The starting design is a nanobody of 117 residues, set against a largely helical surface of an HTH hxlR-type domain-containing protein from Lactobacillaceae. All structures here are predicted, and every effect on binding is judged from those models rather than measured.

Target: MAIKKYHLGCNYVLSIISGKWKPSIICSLGLEEKRYGQLKKYIEAIYSHDVTDKVLSEQLNQLVHDQIVHRDSFPTIPPKVVYSLTPEGAKLKKILVSMSKFGEQLAESSDDDIELDYSAQDMLREIHTTN

Starting nanobody: QVQLQESGGGLVQAGGSLRLSCAASGSDIDDFIMGWYRQAPGKQRELVAVIYDDRTDYADSVKGRFTISRDNAKNTVYLQMDSLRPEDTAVYYCNARPILVFPQQYWGQGTQVTVSS

The predicted pose of the binder on its target:
Amino acid sequence: MAIKKYHLGCNYVLSIISGKWKPSIICSLGLEEKRYGQLKKYIEAIYSHDVTDKVLSEQLNQLVHDQIVHRDSFPTIPPKVVYSLTPEGAKLKKILVSMSKFGEQLAESSDDDIELDYSAQDMLREIHTTN
Amino acid sequence: QVQLQESGGGLVQAGGSLRLSCAASGSDIDDFIMGWYRQAPGKQRELVAVIYDDRTDYADSVKGRFTISRDNAKNTVYLQMDSLRPEDTAVYYCNARPILVFPQQYWGQGTQVTVSS
């Protein structure tokens, strides 16, 4: 079996979350477990319908293989498959939350014009301006 | 899915104090913008206070009188209400919005606060 080599532990984590949908899959399942269709619908709501089944299922399966996502299969009619975070997946979600908070701080203080599609700080401003 | 349960409401004389609690389950409150809203009879629900990380903000009508806080170990958000006025009479609701920006809000069932003259 070939040894997989990474320079730092963070490089290994970055390889696990590498993929357009993987952070969104992890964060979505951290809110609640979902069937595939529910998860797809959730991701499409974020990204305006730019989600193919091929890419989404590949990335979802990679997260299952990496033991970040757990897949439960139930022999019902129709068959029921439910995805959830593993304990390690829940830890990784907390890291992603911290990364997002830091990214918002960096974007706010940057000399560049950094635009985030979603920002908790922008939501706070919007809440107050609608009053 | 996060579930929110408020407590601590009641009847209090003007000038008095109450502390509201919002116990969360199913998710960590650190993953949300947490807030308190209130709705008086015949009025629309209005923002009272929000907390995000270590940042807080308040409606002008409650600044200096109300304090929002949280205890991550207990997964609970608090609203300390001091110098209460009859116009603070309302149903108070706990609110959670995911910080990774899902267009979702989660609400508690509300707790009644009544301030008598």

Numbering runs sequentially along each chain, without an antibody scheme. The binder's CDR1 presents Asp28, Asp30 and Asp31 to the target's Lys93, Lys94 and Lys101, while its Ile33 rests on target Ala120 and Met123. In CDR2, Tyr52 hydrogen-bonds to target Glu104 and Asp53 pairs with target Lys101. CDR3 lies across the target's Cys27, Leu31 and Val97.

## Design 1: Arg97Ile and Pro98Leu

This variant is predicted to bind less tightly than the start, which remains the working design. Binder Arg97 has no steady contact beforehand, and Pro98 rests on target Leu31. The variant yields no reliable pose. Removing the proline may loosen CDR3, but the two edits cannot be separated.

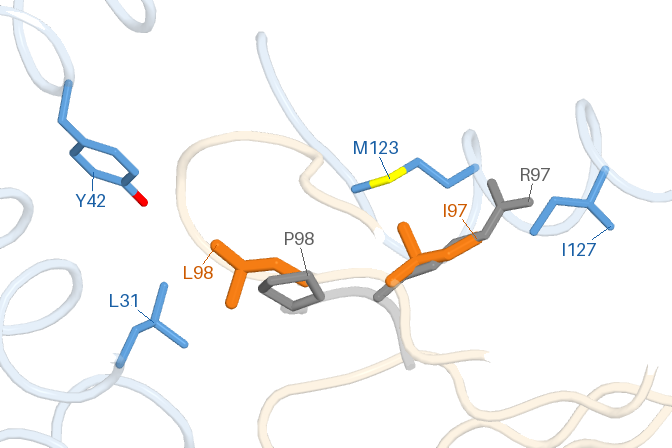
Arg97Ile and Pro98Leu near target Leu31, Tyr42, Met123 and Ile127, with old side chains gray, new ones orange and target residues blue. These views use one predicted model apiece and draw its polar contacts as dashes; the text counts only contacts that most of the models share.

## Design 2: Asp31Glu

Asp31Glu is computed to favor binding and enters the working design. The aspartate forms salt bridges with target Lys93 and Lys94; the glutamate keeps the first and also lies against target Val97. Its extra methylene probably supplies nonpolar contact while preserving the charge. The gain comes even though binder Asp30 loses its salt bridge to target Lys101.

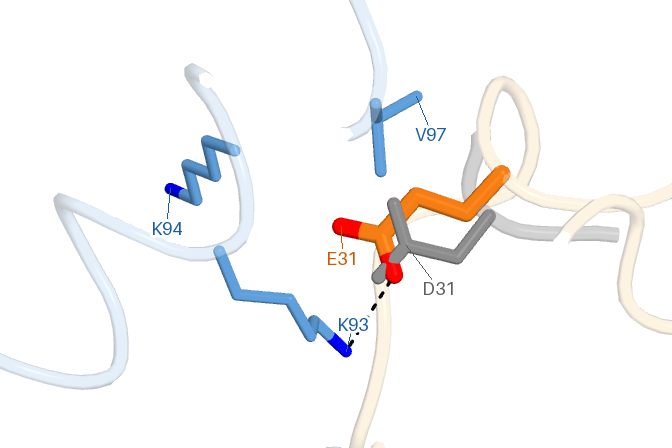
Asp31Glu with target Lys93, Lys94 and Val97.

## Design 3: Asp53Gln and Ile99Asp

The predicted consequence is a large loss, and neither edit is kept. Binder Asp53 pairs with target Lys101, and Ile99 sits against that lysine and target Ala120. The variant cannot be placed with confidence. Burying a carboxylate in place of isoleucine could be costly, though the charge at 53 disappears too.

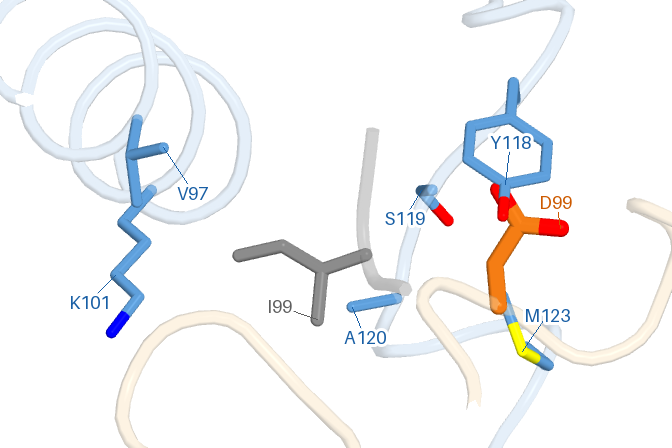
Ile99Asp laid onto the earlier design's pose, near target Val97, Lys101, Ala120 and Met123.

## Design 4: Ile33Tyr and Leu100Ala

After these edits the binder is expected to gain affinity, and both join the working design. Binder Ile33 makes only nonpolar contacts, with target Ala120, Met123, Leu124 and Ile127. Tyrosine keeps the first two, reaches target Ser119, and hydrogen-bonds to Glu104 and the Ala120 backbone. In CDR3, Ala100 still touches target Cys27 and Val97 but gives up Ser100.

Elsewhere, binder Glu31 picks up target Lys94, and framework Tyr37 hydrogen-bonds to target Glu126. Either edit could be responsible for the gain.

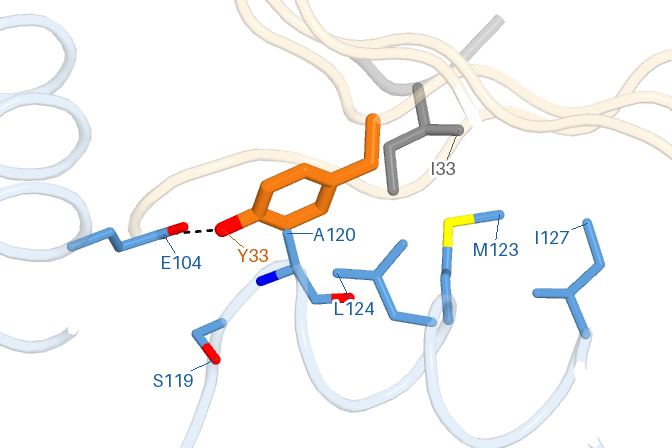
Ile33Tyr with target Glu104, Ser119, Ala120 and Met123.

## Design 5: Tyr52Leu and Asp57Asn

This variant is modelled as binding much less tightly and is set aside. Binder Tyr52 now rests on target Ala120, whereas leucine only grazes Lys101 and Glu104. Binder Asp57 lies against target Leu124 and hydrogen-bonds to His128; asparagine retains only Leu124. The bond from binder Tyr37 to target Glu126 also goes, so the disturbance extends beyond CDR2.

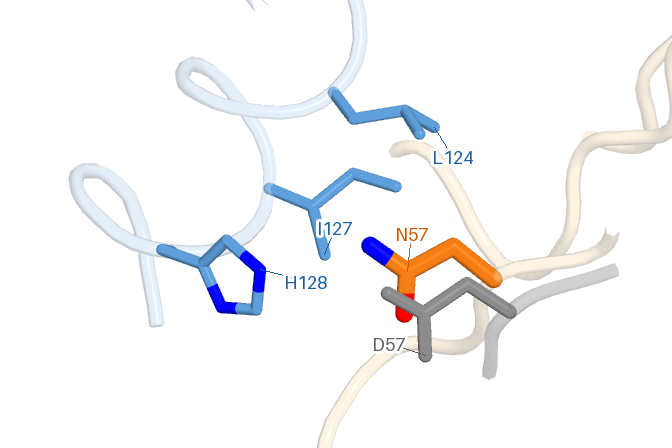
Asp57Asn with target Leu124, Ile127 and His128.

## Design 6: Tyr33Leu

Tyr33Leu is predicted to be strongly unfavorable, so the tyrosine stays. Leucine still covers target Ala120 and Met123 but cannot make the hydrogen bonds to Glu104 and the Ala120 backbone. Binder Tyr37 again lets go of target Glu126. A purely aliphatic side chain seems a poor match for this partly polar site.

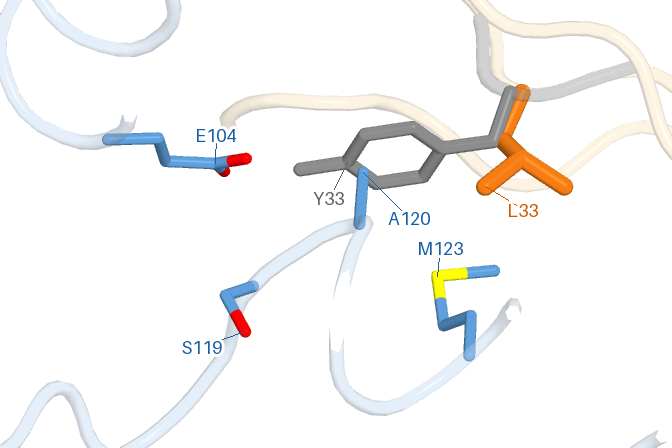
Tyr33Leu with target Glu104, Ser119, Ala120 and Met123.

## Design 7: Tyr33Ile and Val101Ile

The computed result is a large loss, leaving the working design unchanged. Like leucine, binder Ile33 keeps only target Ala120 and Met123. In CDR3, Ile101 trades target Leu31 for Ser24 and Ile46 while retaining Cys27, Ser28 and Tyr42. The resemblance to Tyr33Leu points toward position 33, without clearing Val101Ile.

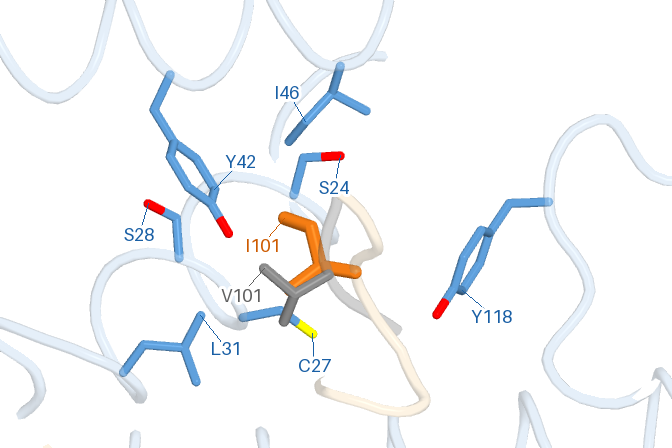
Val101Ile with target Ser24, Cys27, Ser28, Leu31, Tyr42 and Ile46.

## Design 8: Val50Ala and Tyr52Leu

With this pair, expected affinity is about level with the working design, which is retained. Shortening binder Val50 nearly removes its contact with target Met123 and Ile127, while Leu52 spreads from target Ala120 onto Met123 and Leu124. One edit may compensate for the other. Leucine is evidently tolerable at 52 in this setting, which casts suspicion on Asp57Asn in design 5.

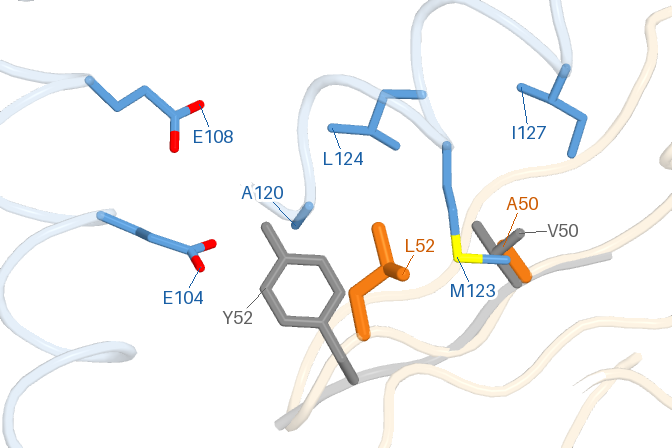
Val50Ala and Tyr52Leu near target Ala120, Met123, Leu124 and Ile127.

## Design 9: Tyr33Asn

The Tyr33Asn variant is predicted to bind about as tightly as the working design and is not adopted. Asparagine loses both of the tyrosine's hydrogen bonds and only brushes target Ala120 and Met123. The contacts do not explain why it fares better than leucine. Those bonds are apparently dispensable, and the site may simply prefer a polar group to an aliphatic one.

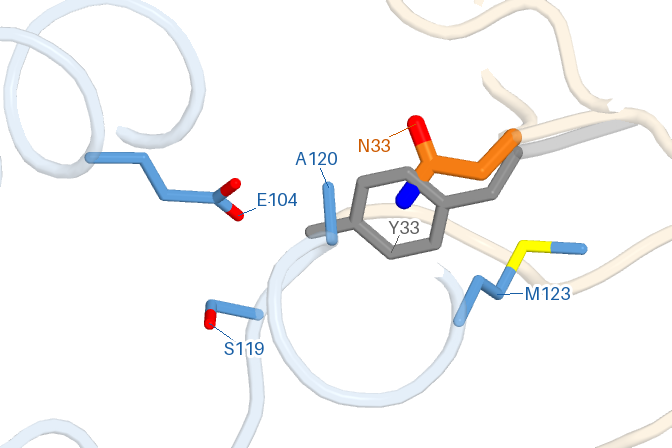
Tyr33Asn with target Glu104, Ser119, Ala120 and Met123.

## Design 10: Asp57Asn and Arg97Leu

Together these are computed to be strongly unfavorable, and both are dropped. Binder Asn57 again loses target His128. In the working design, binder Arg97 lies on target Met123 and forms a salt bridge with Glu126; leucine touches Met123 and Tyr118 but cannot pair with the acid. Binder Tyr37 also releases that glutamate, so several polar links fail at once.

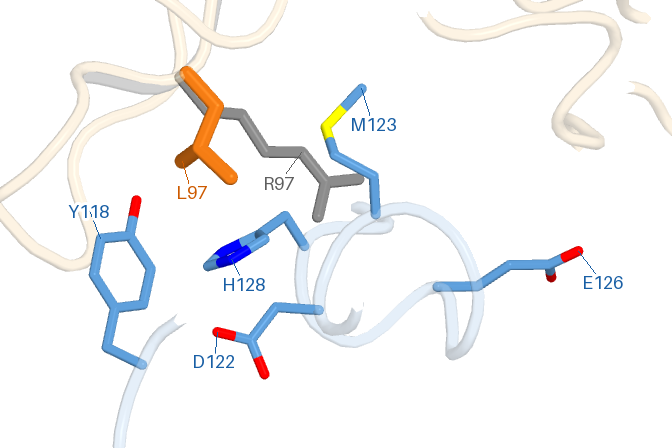
Arg97Leu with target Tyr118, Met123 and Glu126.

## Design 11: Tyr52Lys and Asp57Asn

The modelled effect is a large loss, so the working design stands. Binder Lys52 exchanges the tyrosine's contact with target Ala120 for a salt bridge to Glu104, while Asn57 once more misses target His128. Asp57Asn has now accompanied a large predicted loss with three different partners. That suggests the carboxylate matters, although the edit has not been made alone.

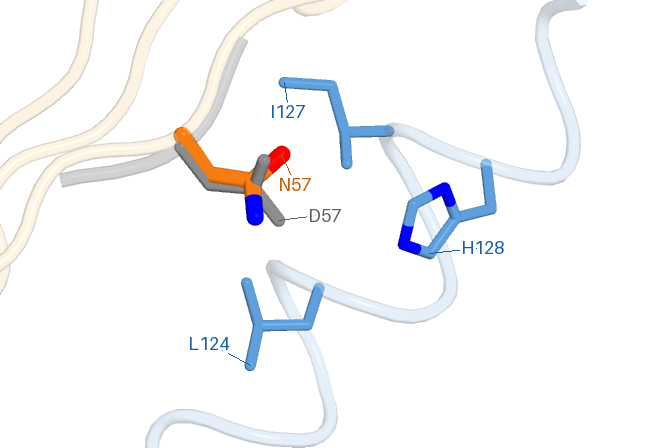
Asp57Asn with target Leu124, Ile127 and His128.

## Design 12: Tyr33Ile and Arg97Asn

After these edits, predicted affinity falls sharply, and neither is carried forward. Binder Ile33 is again confined to target Ala120 and Met123. Binder Asn97 keeps target Met123 but loses the salt bridge to Glu126, and Tyr37 loses its bond there too. Either substitution could account for the drop.

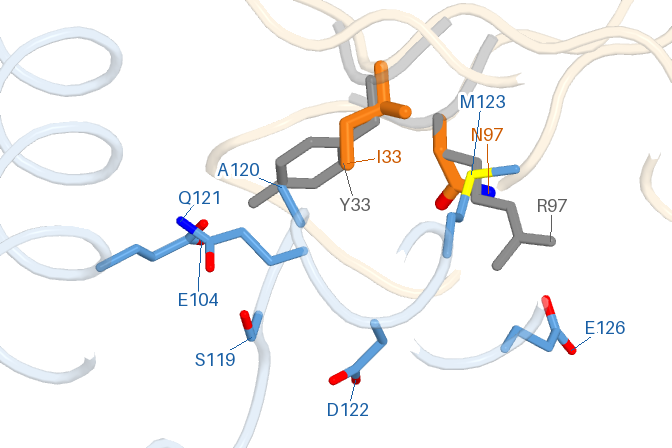
Tyr33Ile and Arg97Asn near target Glu104, Ala120, Met123 and Glu126.

## Design 13: Ala100Leu and Val101Ile

This variant is expected to bind less tightly and is not kept. Binder Leu100 adds target Leu96 to the alanine's contacts, while Ile101 gains target Ile46 but leaves Ser28 and Tyr42. The backbone hydrogen bond between binder Phe102 and target Tyr42 is lost, as is the contact between binder Pro103 and target Tyr118. The added bulk plausibly displaces the rest of CDR3.

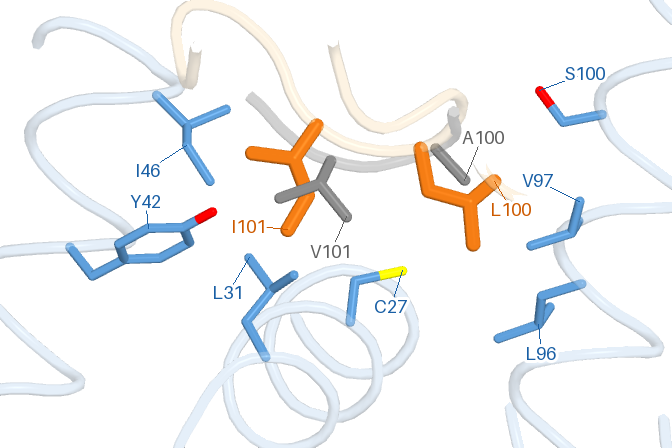
Ala100Leu and Val101Ile near target Cys27, Leu31, Ile46, Leu96 and Val97.

## Design 14: Asp53Asn

Asp53Asn is predicted to be neutral, and the working design keeps its aspartate. Asparagine still lies against target Lys101 but forms no salt bridge. That charge pair apparently contributes little, which makes Ile99Asp the likelier cause in design 3, though glutamine need not behave like asparagine.

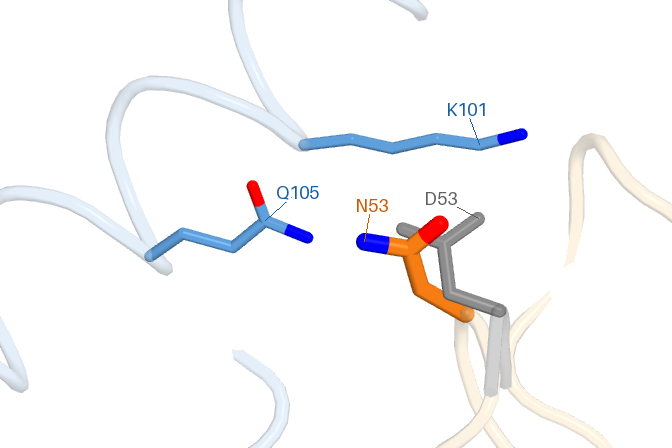
Asp53Asn with target Lys101 and Gln105.

## Design 15: Val50Asn

The computed outcome is a loss, so valine stays. Binder Val50 meets target Met123 and Ile127, whereas asparagine touches only Met123. A new hydrogen bond from binder Tyr52 to target Glu104 does not compensate. Since alanine is tolerated here alongside Leu52, the trouble may be an amide on a hydrophobic surface more than the lost contact.

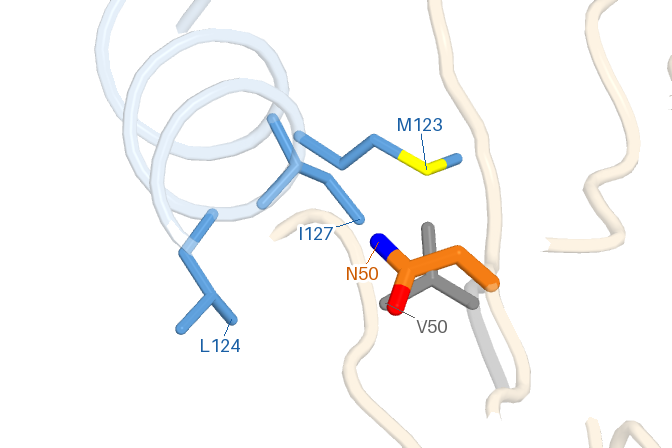
Val50Asn with target Met123, Leu124 and Ile127.

## Design 16: Arg97Phe and Tyr106Val

These edits bring a large drop in predicted affinity and are discarded. Binder Phe97 keeps target Met123 but forfeits the salt bridge to Glu126. Binder Tyr106 only skims target Leu31, and valine makes no steady contact. The arginine is the more obvious suspect, although Tyr106 could be supporting the loop.

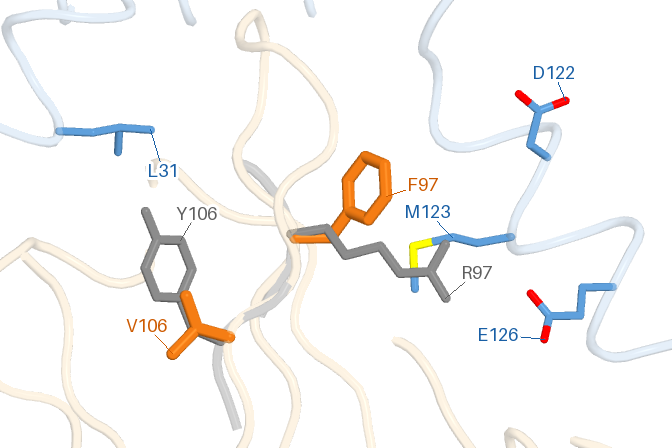
Arg97Phe and Tyr106Val near target Leu31, Met123 and Glu126.

## Design 17: Tyr58Met

The Tyr58Met variant is modelled as binding about as tightly as the working design and is not adopted. Both side chains make only glancing contact with target Ile127 and His128, so this CDR2 position probably lies at the edge of the interface.

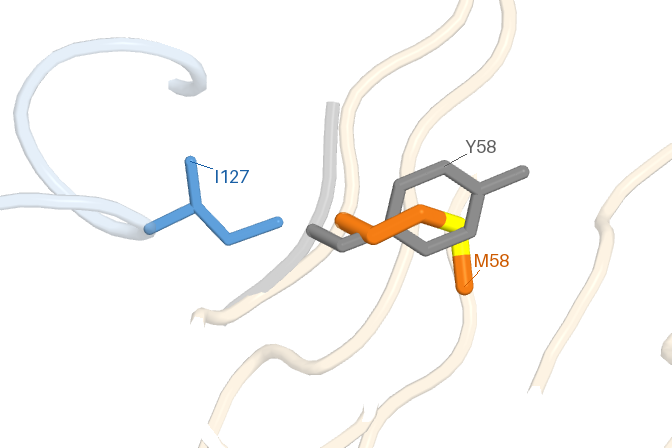
Tyr58Met beside target Ile127.

## What the target wants

The best overall is design 4, carrying Asp31Glu, Ile33Tyr and Leu100Ala. It is predicted to bind far better than the start, with moderate confidence in the modelled interface.

Final nanobody: QVQLQESGGGLVQAGGSLRLSCAASGSDIDEFYMGWYRQAPGKQRELVAVIYDDRTDYADSVKGRFTISRDNAKNTVYLQMDSLRPEDTAVYYCNARPIAVFPQQYWGQGTQVTVSS

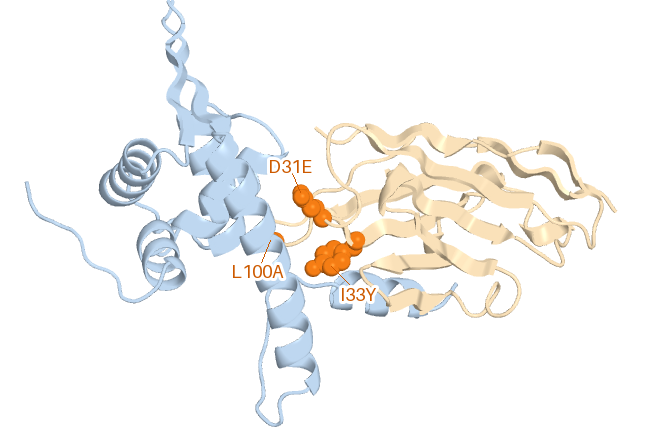
The final complex, with the target pale blue, the binder pale orange and side chains that differ from the start as orange spheres.

The predictions favor an acidic CDR1 facing target Lys93 and Lys94, with glutamate at binder position 31 also reaching target Val97. At binder 33, near target Glu104 and Ala120, they favor tyrosine or asparagine over leucine and probably isoleucine. Binder 50 appears to want a small nonpolar side chain against target Met123 and Ile127.

On the evidence of paired edits, the models also favor keeping binder Asp57 for target His128 and binder Arg97 for target Glu126, which binder Tyr37 helps to hold. CDR3 fares best with Pro98, a hydrophobic Ile99, and compact Ala100 and Val101 against the patch around target Cys27.

Binder positions 53 and 58 show some latitude. What the predictions disfavor is an amide at 50 and, less certainly, removing the charge at 57 or 97, placing an acid at 99, or enlarging 100 and 101 together.